Client: The target is RNA 2',3'-cyclic phosphodiesterase from a Candidatus Aminicenantes bacterium.

Target sequence: MRTFVAIDLNPEIKASLSSLVRSLRQTKAEVKWVGEPSFHLTLKFLGEIAAKDLEPIVSAMEAEARKSAPFYLECRSTGYFPEKGSPRVIWAGVVPSPELMDLKRRLEIAFEKLGFPREARDFHPHLTLGRVKSSRHLETVLRLLKQYEDKSFGQMEVKALTLFESILRPEGAEYRVIKEVKLG

Starting nanobody, numbered sequentially: QVQLQESGGGLVQAGGSLRLSCATSTHLDSDWSVAWFRQAPGKEREFVAVLTFSNGNTDYANSVKNRFTISRDNAKNTVYLQMNSLKPEDTAVYYCAAAYDEEDFLNYGFIDNWGQGTQVTVSS

Predicted structure:
Amino acid sequence: MRTFVAIDLNPEIKASLSSLVRSLRQTKAEVKWVGEPSFHLTLKFLGEIAAKDLEPIVSAMEAEARKSAPFYLECRSTGYFPEKGSPRVIWAGVVPSPELMDLKRRLEIAFEKLGFPREARDFHPHLTLGRVKSSRHLETVLRLLKQYEDKSFGQMEVKALTLFESILRPEGAEYRVIKEVKLG
Amino acid sequence: QVQLQESGGGLVQAGGSLRLSCATSTHLDSDWSVAWFRQAPGKEREFVAVLTFSNGNTDYANSVKNRFTISRDNAKNTVYLQMNSLKPEDTAVYYCAAAYDEEDFLNYGFIDNWGQGTQVTVSS
Repeated sequence: MRTFVAIDLNPEIKASLSSLVRSLRQTKAEVKWVGEPSFHLTLKFLGEIAAKDLEPIVSAMEAEARKSAPFYLECRSTGYFPEKGSPRVIWAGVVPSPELMDLKRRLEIAFEKLGFPREARDFHPHLTLGRVKSSRHLETVLRLLKQYEDKSFGQMEVKALTLFESILRPEGAEYRVIKEVKLG
Repeated sequence: QVQLQESGGGLVQAGGSLRLSCATSTHLDSDWSVAWFRQAPGKEREFVAVLTFSNGNTDYANSVKNRFTISRDNAKNTVYLQMNSLKPEDTAVYYCAAAYDEEDFLNYGFIDNWGQGTQVTVSS
């Protein structure tokens, strides 16, 4: 089964992001936009795992989650990757609080001990809104994103980490909760 | 836009080997990943293997671990799938796909950089 560890977002943030995506769709840019149920903050991709590997993974999640108190997460601003050259990913920002960055770092170390390689790229917490297919009308998207540079899309208290399974369906991926693990 | 061309499919006896190639129209920098998927008749497209360019990491479906190897030749803009110890259940059309981030392969509805596919048939 293909799995990842994430923070699931509250409905208020998901609704705010969906409103932004609706405005961006009006540009008619060739972008594959993310649907509301798929909004989440991914902390770690685990890839293909066997069912027997679940208990060690959940135990590592529990151990690291216990070391974090619940903390606040804010979704703010917009951007795109890469900033130089042709943009490929449109995103809403997540404020990189010390609590979030420390949790991410500890998860990387814990999962490396289980045989999951560390991510080589720096962690830039963000919520993917869409993936660019071409440059058609893309400049209009980028101008709209700049209007949201100081916009907050909401805050939430992070109380749990979620282990998701990604199930491929003809209509797109279905994310199924395998386990929710509470912070300490 | 990146264009992809699969090749190397064919008919092979069980226990045999094939090497599939995925040629890209342009050089893909370290921000890309390339994956192989396959689709057997009457089944959904399923994940086979991925190569993450930023760190060279590979991942494989459980059904193909230790039999298949994904690799890359940057000089030729080509990603390979070496398939060993082939079984009749490996019979499928094999597709390569490219994405900016490995996360895109969790939801192939976001993948728009598919090749046309290459048929692999494994006879018993």

Consultant: All structures here are computer models, and their effects on binding are predicted, not measured.

Client: Do arginine in place of the binder's Asp59, asparagine in place of Glu103 and valine in place of Asn107 give better affinity?

Consultant: No, far poorer predicted affinity. CDR2's Asp59 had a salt bridge to target Arg2, so arginine may bring repulsion. In CDR3, Glu103 hydrogen-bonded to target Thr42, and Asn107 touched target Gly172 and Ala173. The mutant has no reliable placement, so its contacts are unknown.

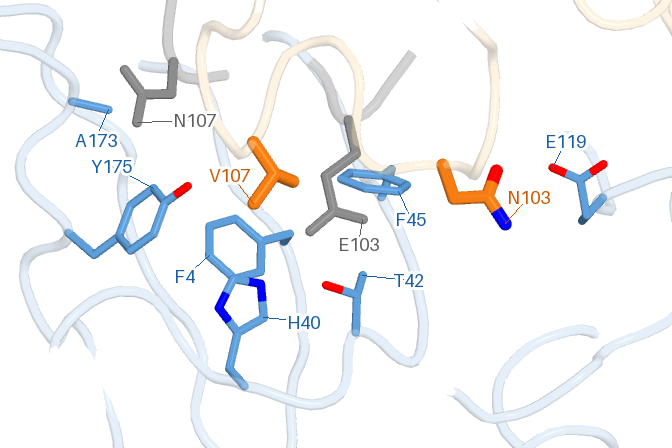
Valine at 107 and asparagine at 103, overlaid on the earlier pose near target Thr42 and Ala173, with old side chains gray, new ones orange and target residues blue. Only one of the repeated predictions is pictured each time, with dashes for its possible hydrogen bonds; a bond that most other predictions lack is treated as absent in the text.

Client: Evaluate phenylalanine in place of Leu106, threonine in place of Asn107 and leucine in place of Phe110, all in CDR3.

Consultant: This mutant probably far outperforms the start and becomes the running best. The binder repositions: Phe106 adds target Arg2 and Leu168, while Thr107 takes over target Phe4 and hydrogen-bonds to Tyr175. Leu110 keeps target Lys32 and Val34. Closer packing on this aromatic patch may help, but the swaps share the credit.

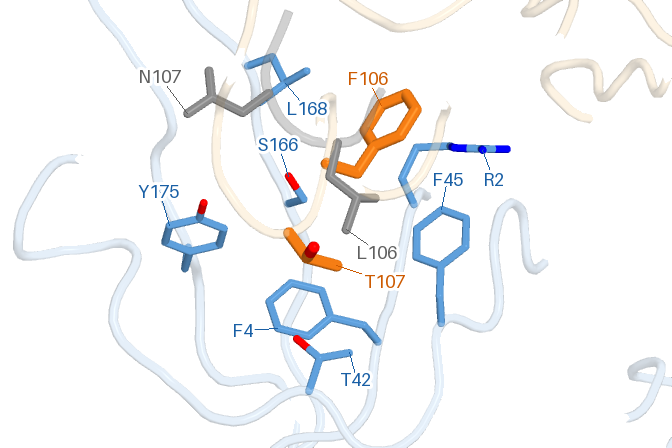
Phenylalanine at 106 and threonine at 107, near target Phe4, Phe45 and Tyr175.

Client: Does binding improve with tyrosine in place of both Asp31 and Ile111?

Consultant: No, predicted binding declines sharply. CDR1's Asp31 paired with target Arg88, and CDR3's Ile111 rested on target Leu168. Lost charge or added bulk could be responsible, but no dependable pose emerges to tell.

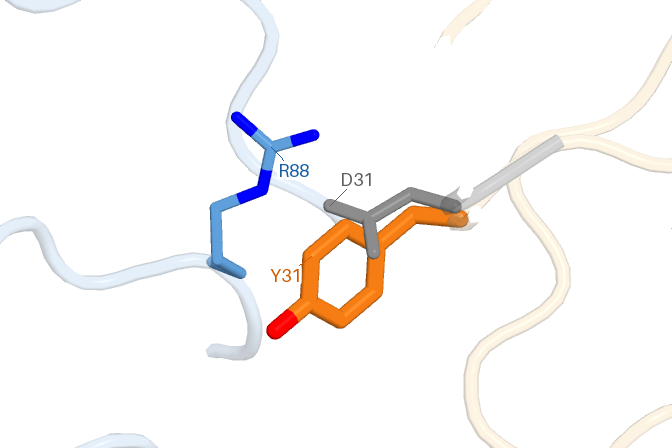
Tyrosine at 31, overlaid on the earlier pose near target Arg88.

Client: Does binding survive isoleucine in place of Tyr100 and glycine in place of Leu110?

Consultant: No, it is predicted to weaken greatly. As the binder shifts, CDR3 position 100 leaves target Arg131 for Pro82 and Arg88. Glycine has no side chain to cover target Lys32 and Val34, a plausible cost.

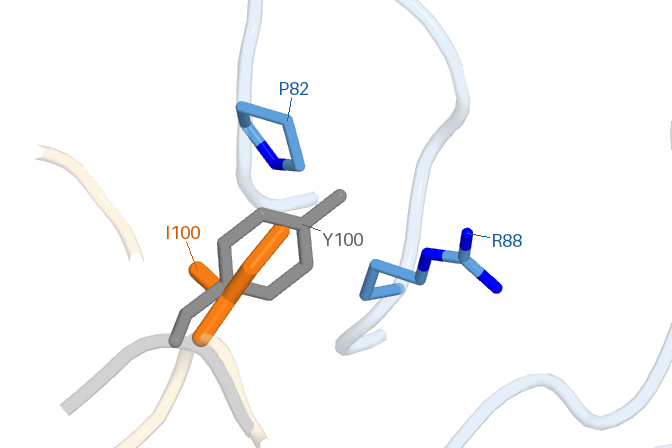
Isoleucine at 100 near target Pro82 and Arg88, with the old binder overlaid on the new pose.

Client: Do methionine in place of Phe106, asparagine in place of Thr107 and leucine in place of Tyr108 raise affinity?

Consultant: No, predicted affinity is about equal, so the running best stays. Flexible Met106 still covers target Phe45, Asn107 returns to target Gly172 and Ala173, and Leu108 trades target Val34 and Thr128 for Leu168. Gains and losses may cancel.

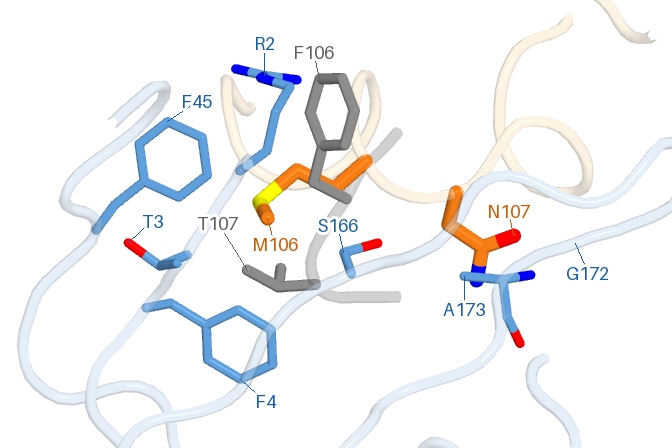
Methionine at 106 and asparagine at 107, near target Phe45, Gly172 and Ala173.

Client: Evaluate asparagine in place of Asp59, glutamate in place of Asp104 and tryptophan in place of Phe106.

Consultant: It probably underperforms the running best by far. Neutral Asn59 reduces the salt bridge with target Arg2 to a hydrogen bond, and bulkier Trp106 loses target Leu168. Either might hurt, while CDR3's Glu104 preserves the pairing with target Arg131.

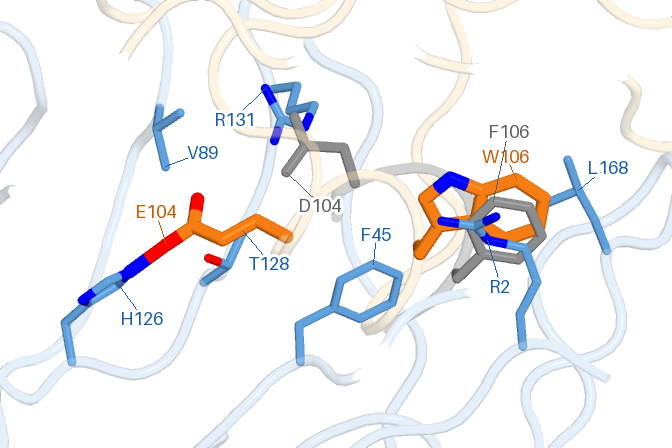
Tryptophan at 106 and glutamate at 104, near target Arg2, Phe45 and Arg131.

Client: Is binding improved by leucine in place of both Tyr100 and Glu102, plus histidine in place of Tyr108?

Consultant: No, modelled binding declines steeply. Each of these CDR3 positions gives something up: Leu100 a hydrogen bond to target Val132, Leu102 a salt bridge to target Arg2, and His108 contact with target Val34.

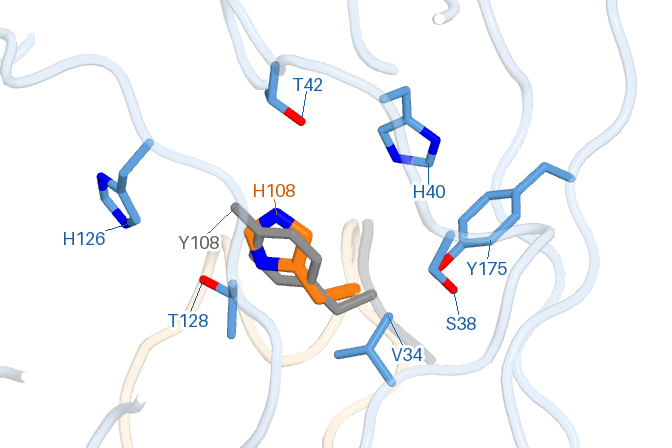
Histidine at 108, near target Val34, Ser38 and Thr128.

Client: Does binding stay intact with threonine in place of Asp31, isoleucine in place of Leu110 and leucine in place of Asp112?

Consultant: No, it is expected to weaken greatly. Ile110 keeps its partners, but Thr31 and CDR3's Leu112 forfeit salt bridges to target Arg88 and Lys133. Removing acids beside this basic surface may be the cost.

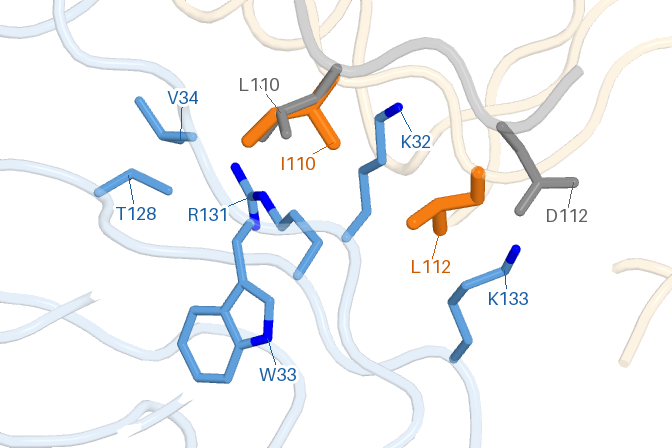
Isoleucine at 110 and leucine at 112, near target Lys32, Val34 and Lys133.

Client: Do phenylalanine in place of Tyr100, serine in place of Asp104 and isoleucine in place of Thr107 give better affinity?

Consultant: No, much poorer predicted affinity. Phe100 drops the hydrogen bond to target Val132, Ser104 only grazes target Arg131, and Ile107 stays on target Phe4 and Phe45. The shifted binder also loses salt bridges from Asp31 and Glu102, so the cause is uncertain.

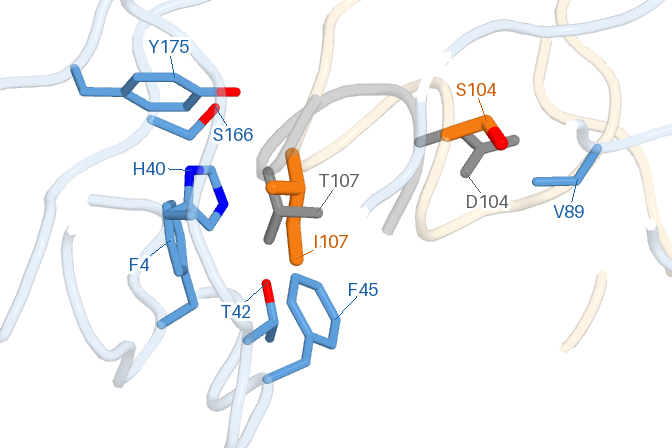
Isoleucine at 107 and serine at 104, near target Phe4, Phe45 and Val89.

Client: Evaluate leucine in place of Asp59 with histidine in place of Tyr100.

Consultant: It probably falls far short of the running best, and has no trustworthy pose. Leucine cannot reproduce the polar bonds to target Arg2 and Glu48, and histidine offers target Arg131 a smaller ring. Every mutant lacking Asp59 fares badly, though each carries other swaps.

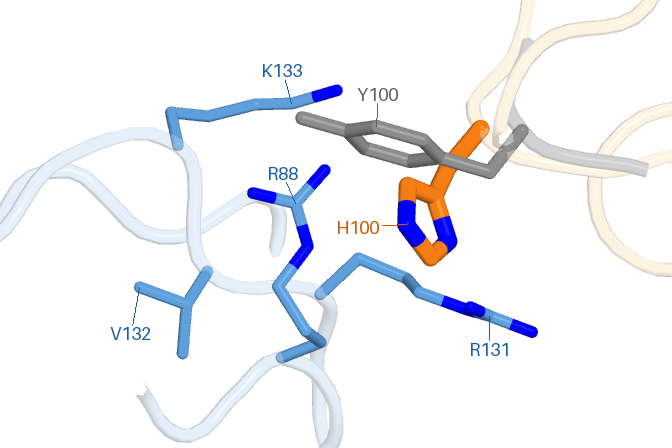
Histidine at 100, overlaid on the earlier pose near target Arg131 and Val132.

Client: Does binding improve with valine in place of Thr52 and leucine in place of Tyr108?

Consultant: Yes, predicted binding improves, making this the running best. The binder resettles, and Leu108 exchanges target Val34 and Thr128 for Arg2, Ser166, Ile167 and Leu168, a partly greasy patch suited to leucine. CDR2 position 52 has no lasting contact either way. Leu108 also appeared in the mutant that tied, so its context may matter.

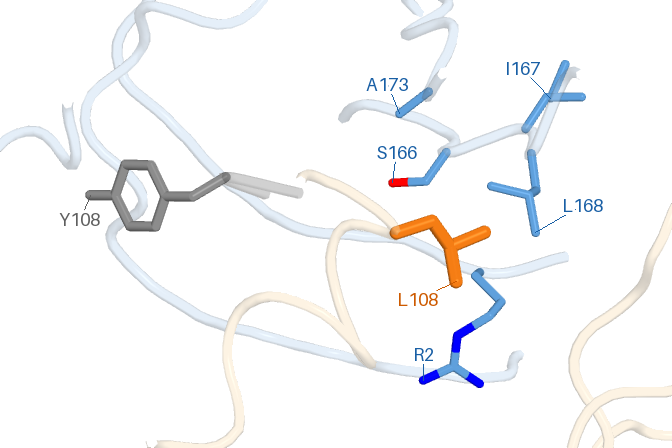
Leucine at 108 near target Arg2 and Leu168, with the old binder overlaid on the new pose.

Client: Does binding survive serine in place of Phe106 and proline in place of Leu108?

Consultant: No, it weakens greatly in the prediction. Ser106 hydrogen-bonds to target Arg2 but offers target Phe45 far less surface than a ring did. Pro108 retains only target Leu168 and may constrain the loop.

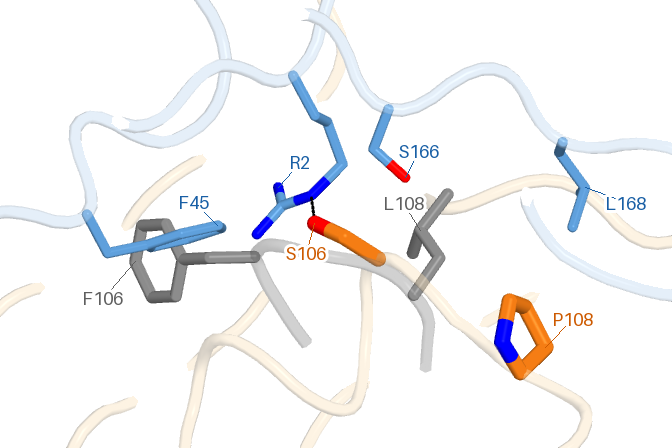
Serine at 106 and proline at 108 near target Phe45 and Leu168, with the old binder overlaid on the new pose.

Client: Do proline in place of Glu102, leucine in place of Gly109 and isoleucine in place of Leu110 raise affinity?

Consultant: No, computed affinity is far poorer. Pro102 loses target Phe45 and the salt bridge to target Arg121, while Ile110 keeps its contacts. CDR3's Leu109 gains packing on target Val34, Thr128 and Tyr175, but the loop may need glycine's flexibility.

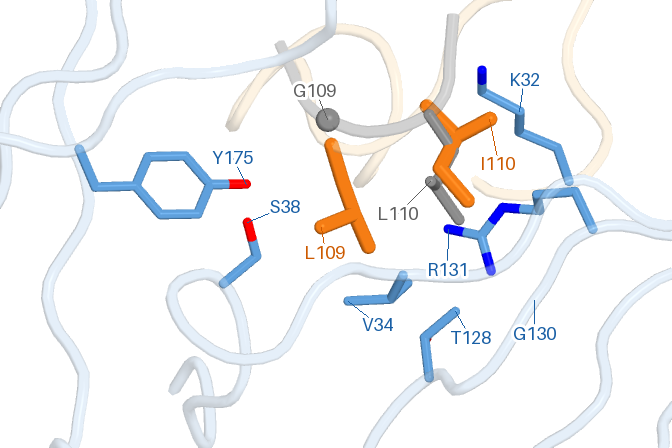
Isoleucine at 110 and leucine at 109, near target Val34, Thr128 and Tyr175.

Client: Evaluate leucine in place of Phe106 and threonine in place of Gly109.

Consultant: It probably underperforms by a wide margin. Leu106 keeps target Phe45 but loses Gly47. Thr109 hydrogen-bonds to target Tyr175 while the binder's Thr107 loses its own bond there, so the new bond may merely displace an old one.

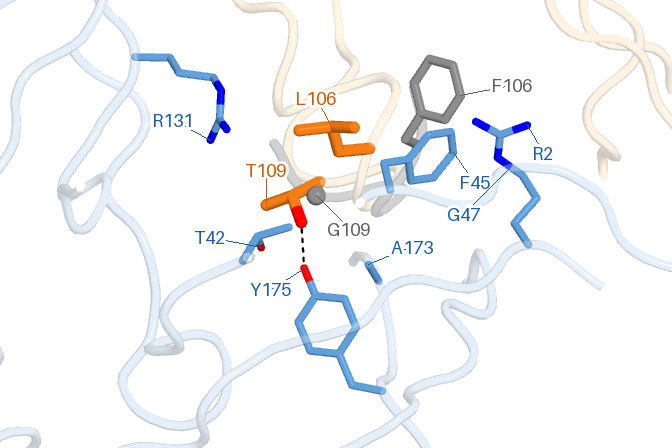
Leucine at 106 and threonine at 109, near target Phe45, Gly47 and Tyr175.

Client: Is binding improved by tyrosine in place of Asp101 and threonine in place of Leu110?

Consultant: No, predicted binding drops sharply. CDR3's Tyr101 reaches target Phe81, Arg121 and His126 but surrenders a salt bridge to Arg131. Smaller, polar Thr110 lets go of target Lys32 and Val34. The new packing apparently cannot compensate.

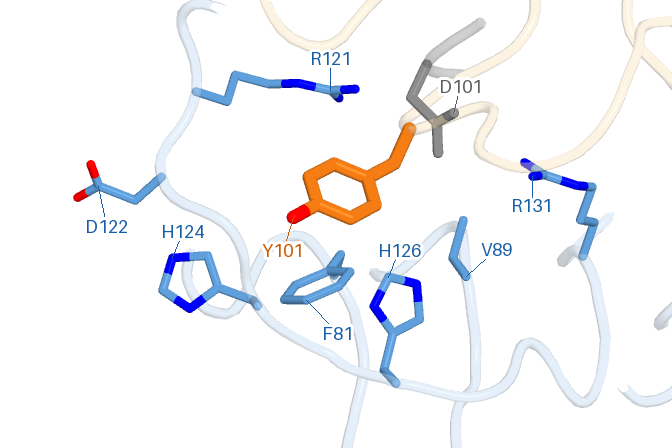
Tyrosine at 101, near target Phe81, His126 and Arg131.

Client: Does binding survive aspartate in place of Glu103 and isoleucine in place of Leu108?

Consultant: No, it is predicted to weaken greatly. Glu103 reached target Phe45, Thr128 and Arg131, whereas the shorter aspartate holds nothing consistently. Ile108, branched nearer the backbone, leaves the target's Leu168 patch for Thr128. Length and shape seem to matter even with similar chemistry.

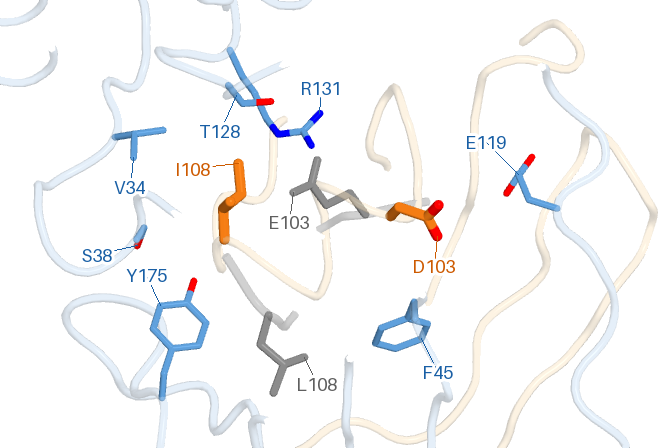
Isoleucine at 108 and aspartate at 103 near target Thr128 and Arg131, with the old binder overlaid on the new pose.

Client: Do aspartate in place of Trp32, isoleucine in place of Leu108 and phenylalanine in place of Leu110 give better affinity?

Consultant: No, far poorer predicted affinity. In CDR1, Asp32 turns packing on target Arg88 into a salt bridge. However, the binder shifts, Ile108 again leaves its patch, and Phe110 retains only target Arg131. Those losses may outweigh the new pair.

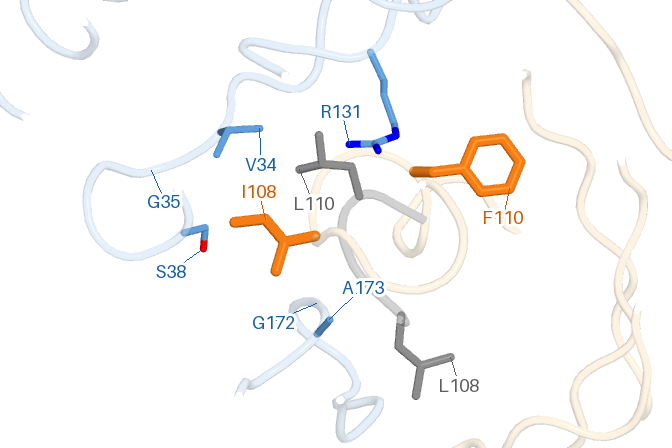
Isoleucine at 108 and phenylalanine at 110 near target Arg131 and Gly172, with the old binder overlaid on the new pose.

Client: Evaluate tyrosine in place of Trp32 and alanine in place of Asp104.

Consultant: It probably outperforms the running best, and both swaps are kept. Tyr32 hydrogen-bonds to target Arg88, where tryptophan only packed. Ala104 rests against target Arg131 without the salt bridge. The binder's Asp101 and Glu103 already pair with that arginine, so a third acid may be unnecessary. Neither swap is tested alone.

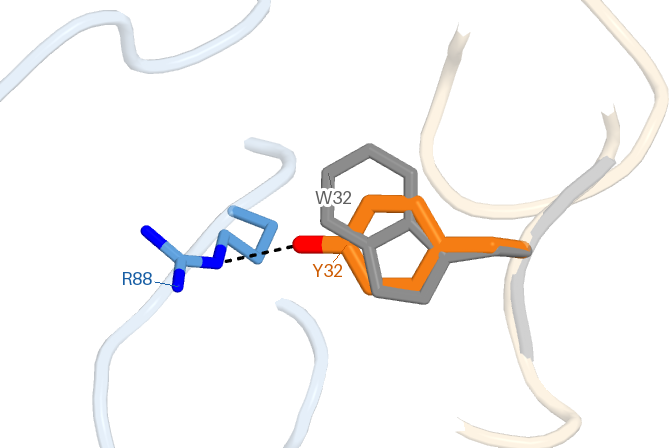
Tyrosine at 32, beside target Arg88.

Client: Which design is best overall?

Consultant: That last mutant, with a confidently modelled interface and far better predicted binding than the start. It carries Tyr32, Val52, Ala104, Phe106, Thr107, Leu108 and Leu110.

Final sequence: QVQLQESGGGLVQAGGSLRLSCATSTHLDSDYSVAWFRQAPGKEREFVAVLVFSNGNTDYANSVKNRFTISRDNAKNTVYLQMNSLKPEDTAVYYCAAAYDEEAFFTLGLIDNWGQGTQVTVSS

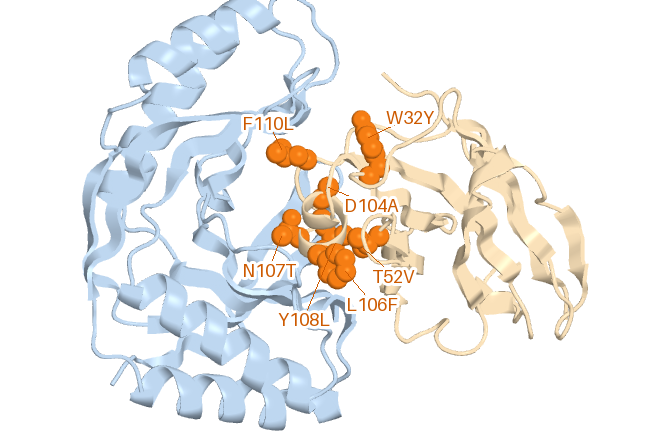
The final complex, with the target pale blue, the binder pale orange and side chains that differ from the start as orange spheres.

Client: What does this target want from a binder?

Consultant: The predictions favor a CDR3 that combines close packing with well-placed acids. For packing, that means aromatic Phe106 on target Phe45, compact Thr107 by target Phe4 and Tyr175, Leu108 on the target's Leu168 patch, Leu110 over target Lys32 and Val34, and Tyr100 against target Phe81 and Arg88.

For polar contacts, they favor Asp59 facing target Arg2, Glu102 facing target Arg121, Asp101 and the longer Glu103 facing target Arg131, and Tyr32 hydrogen-bonding to target Arg88. Position 104 can be small and neutral.

They disfavor removing those acids, adding a side chain at Gly109, shrinking 106 or 110 to a small residue, and putting isoleucine or proline at 108. Every mutant combines swaps, so each single-position preference remains an inference.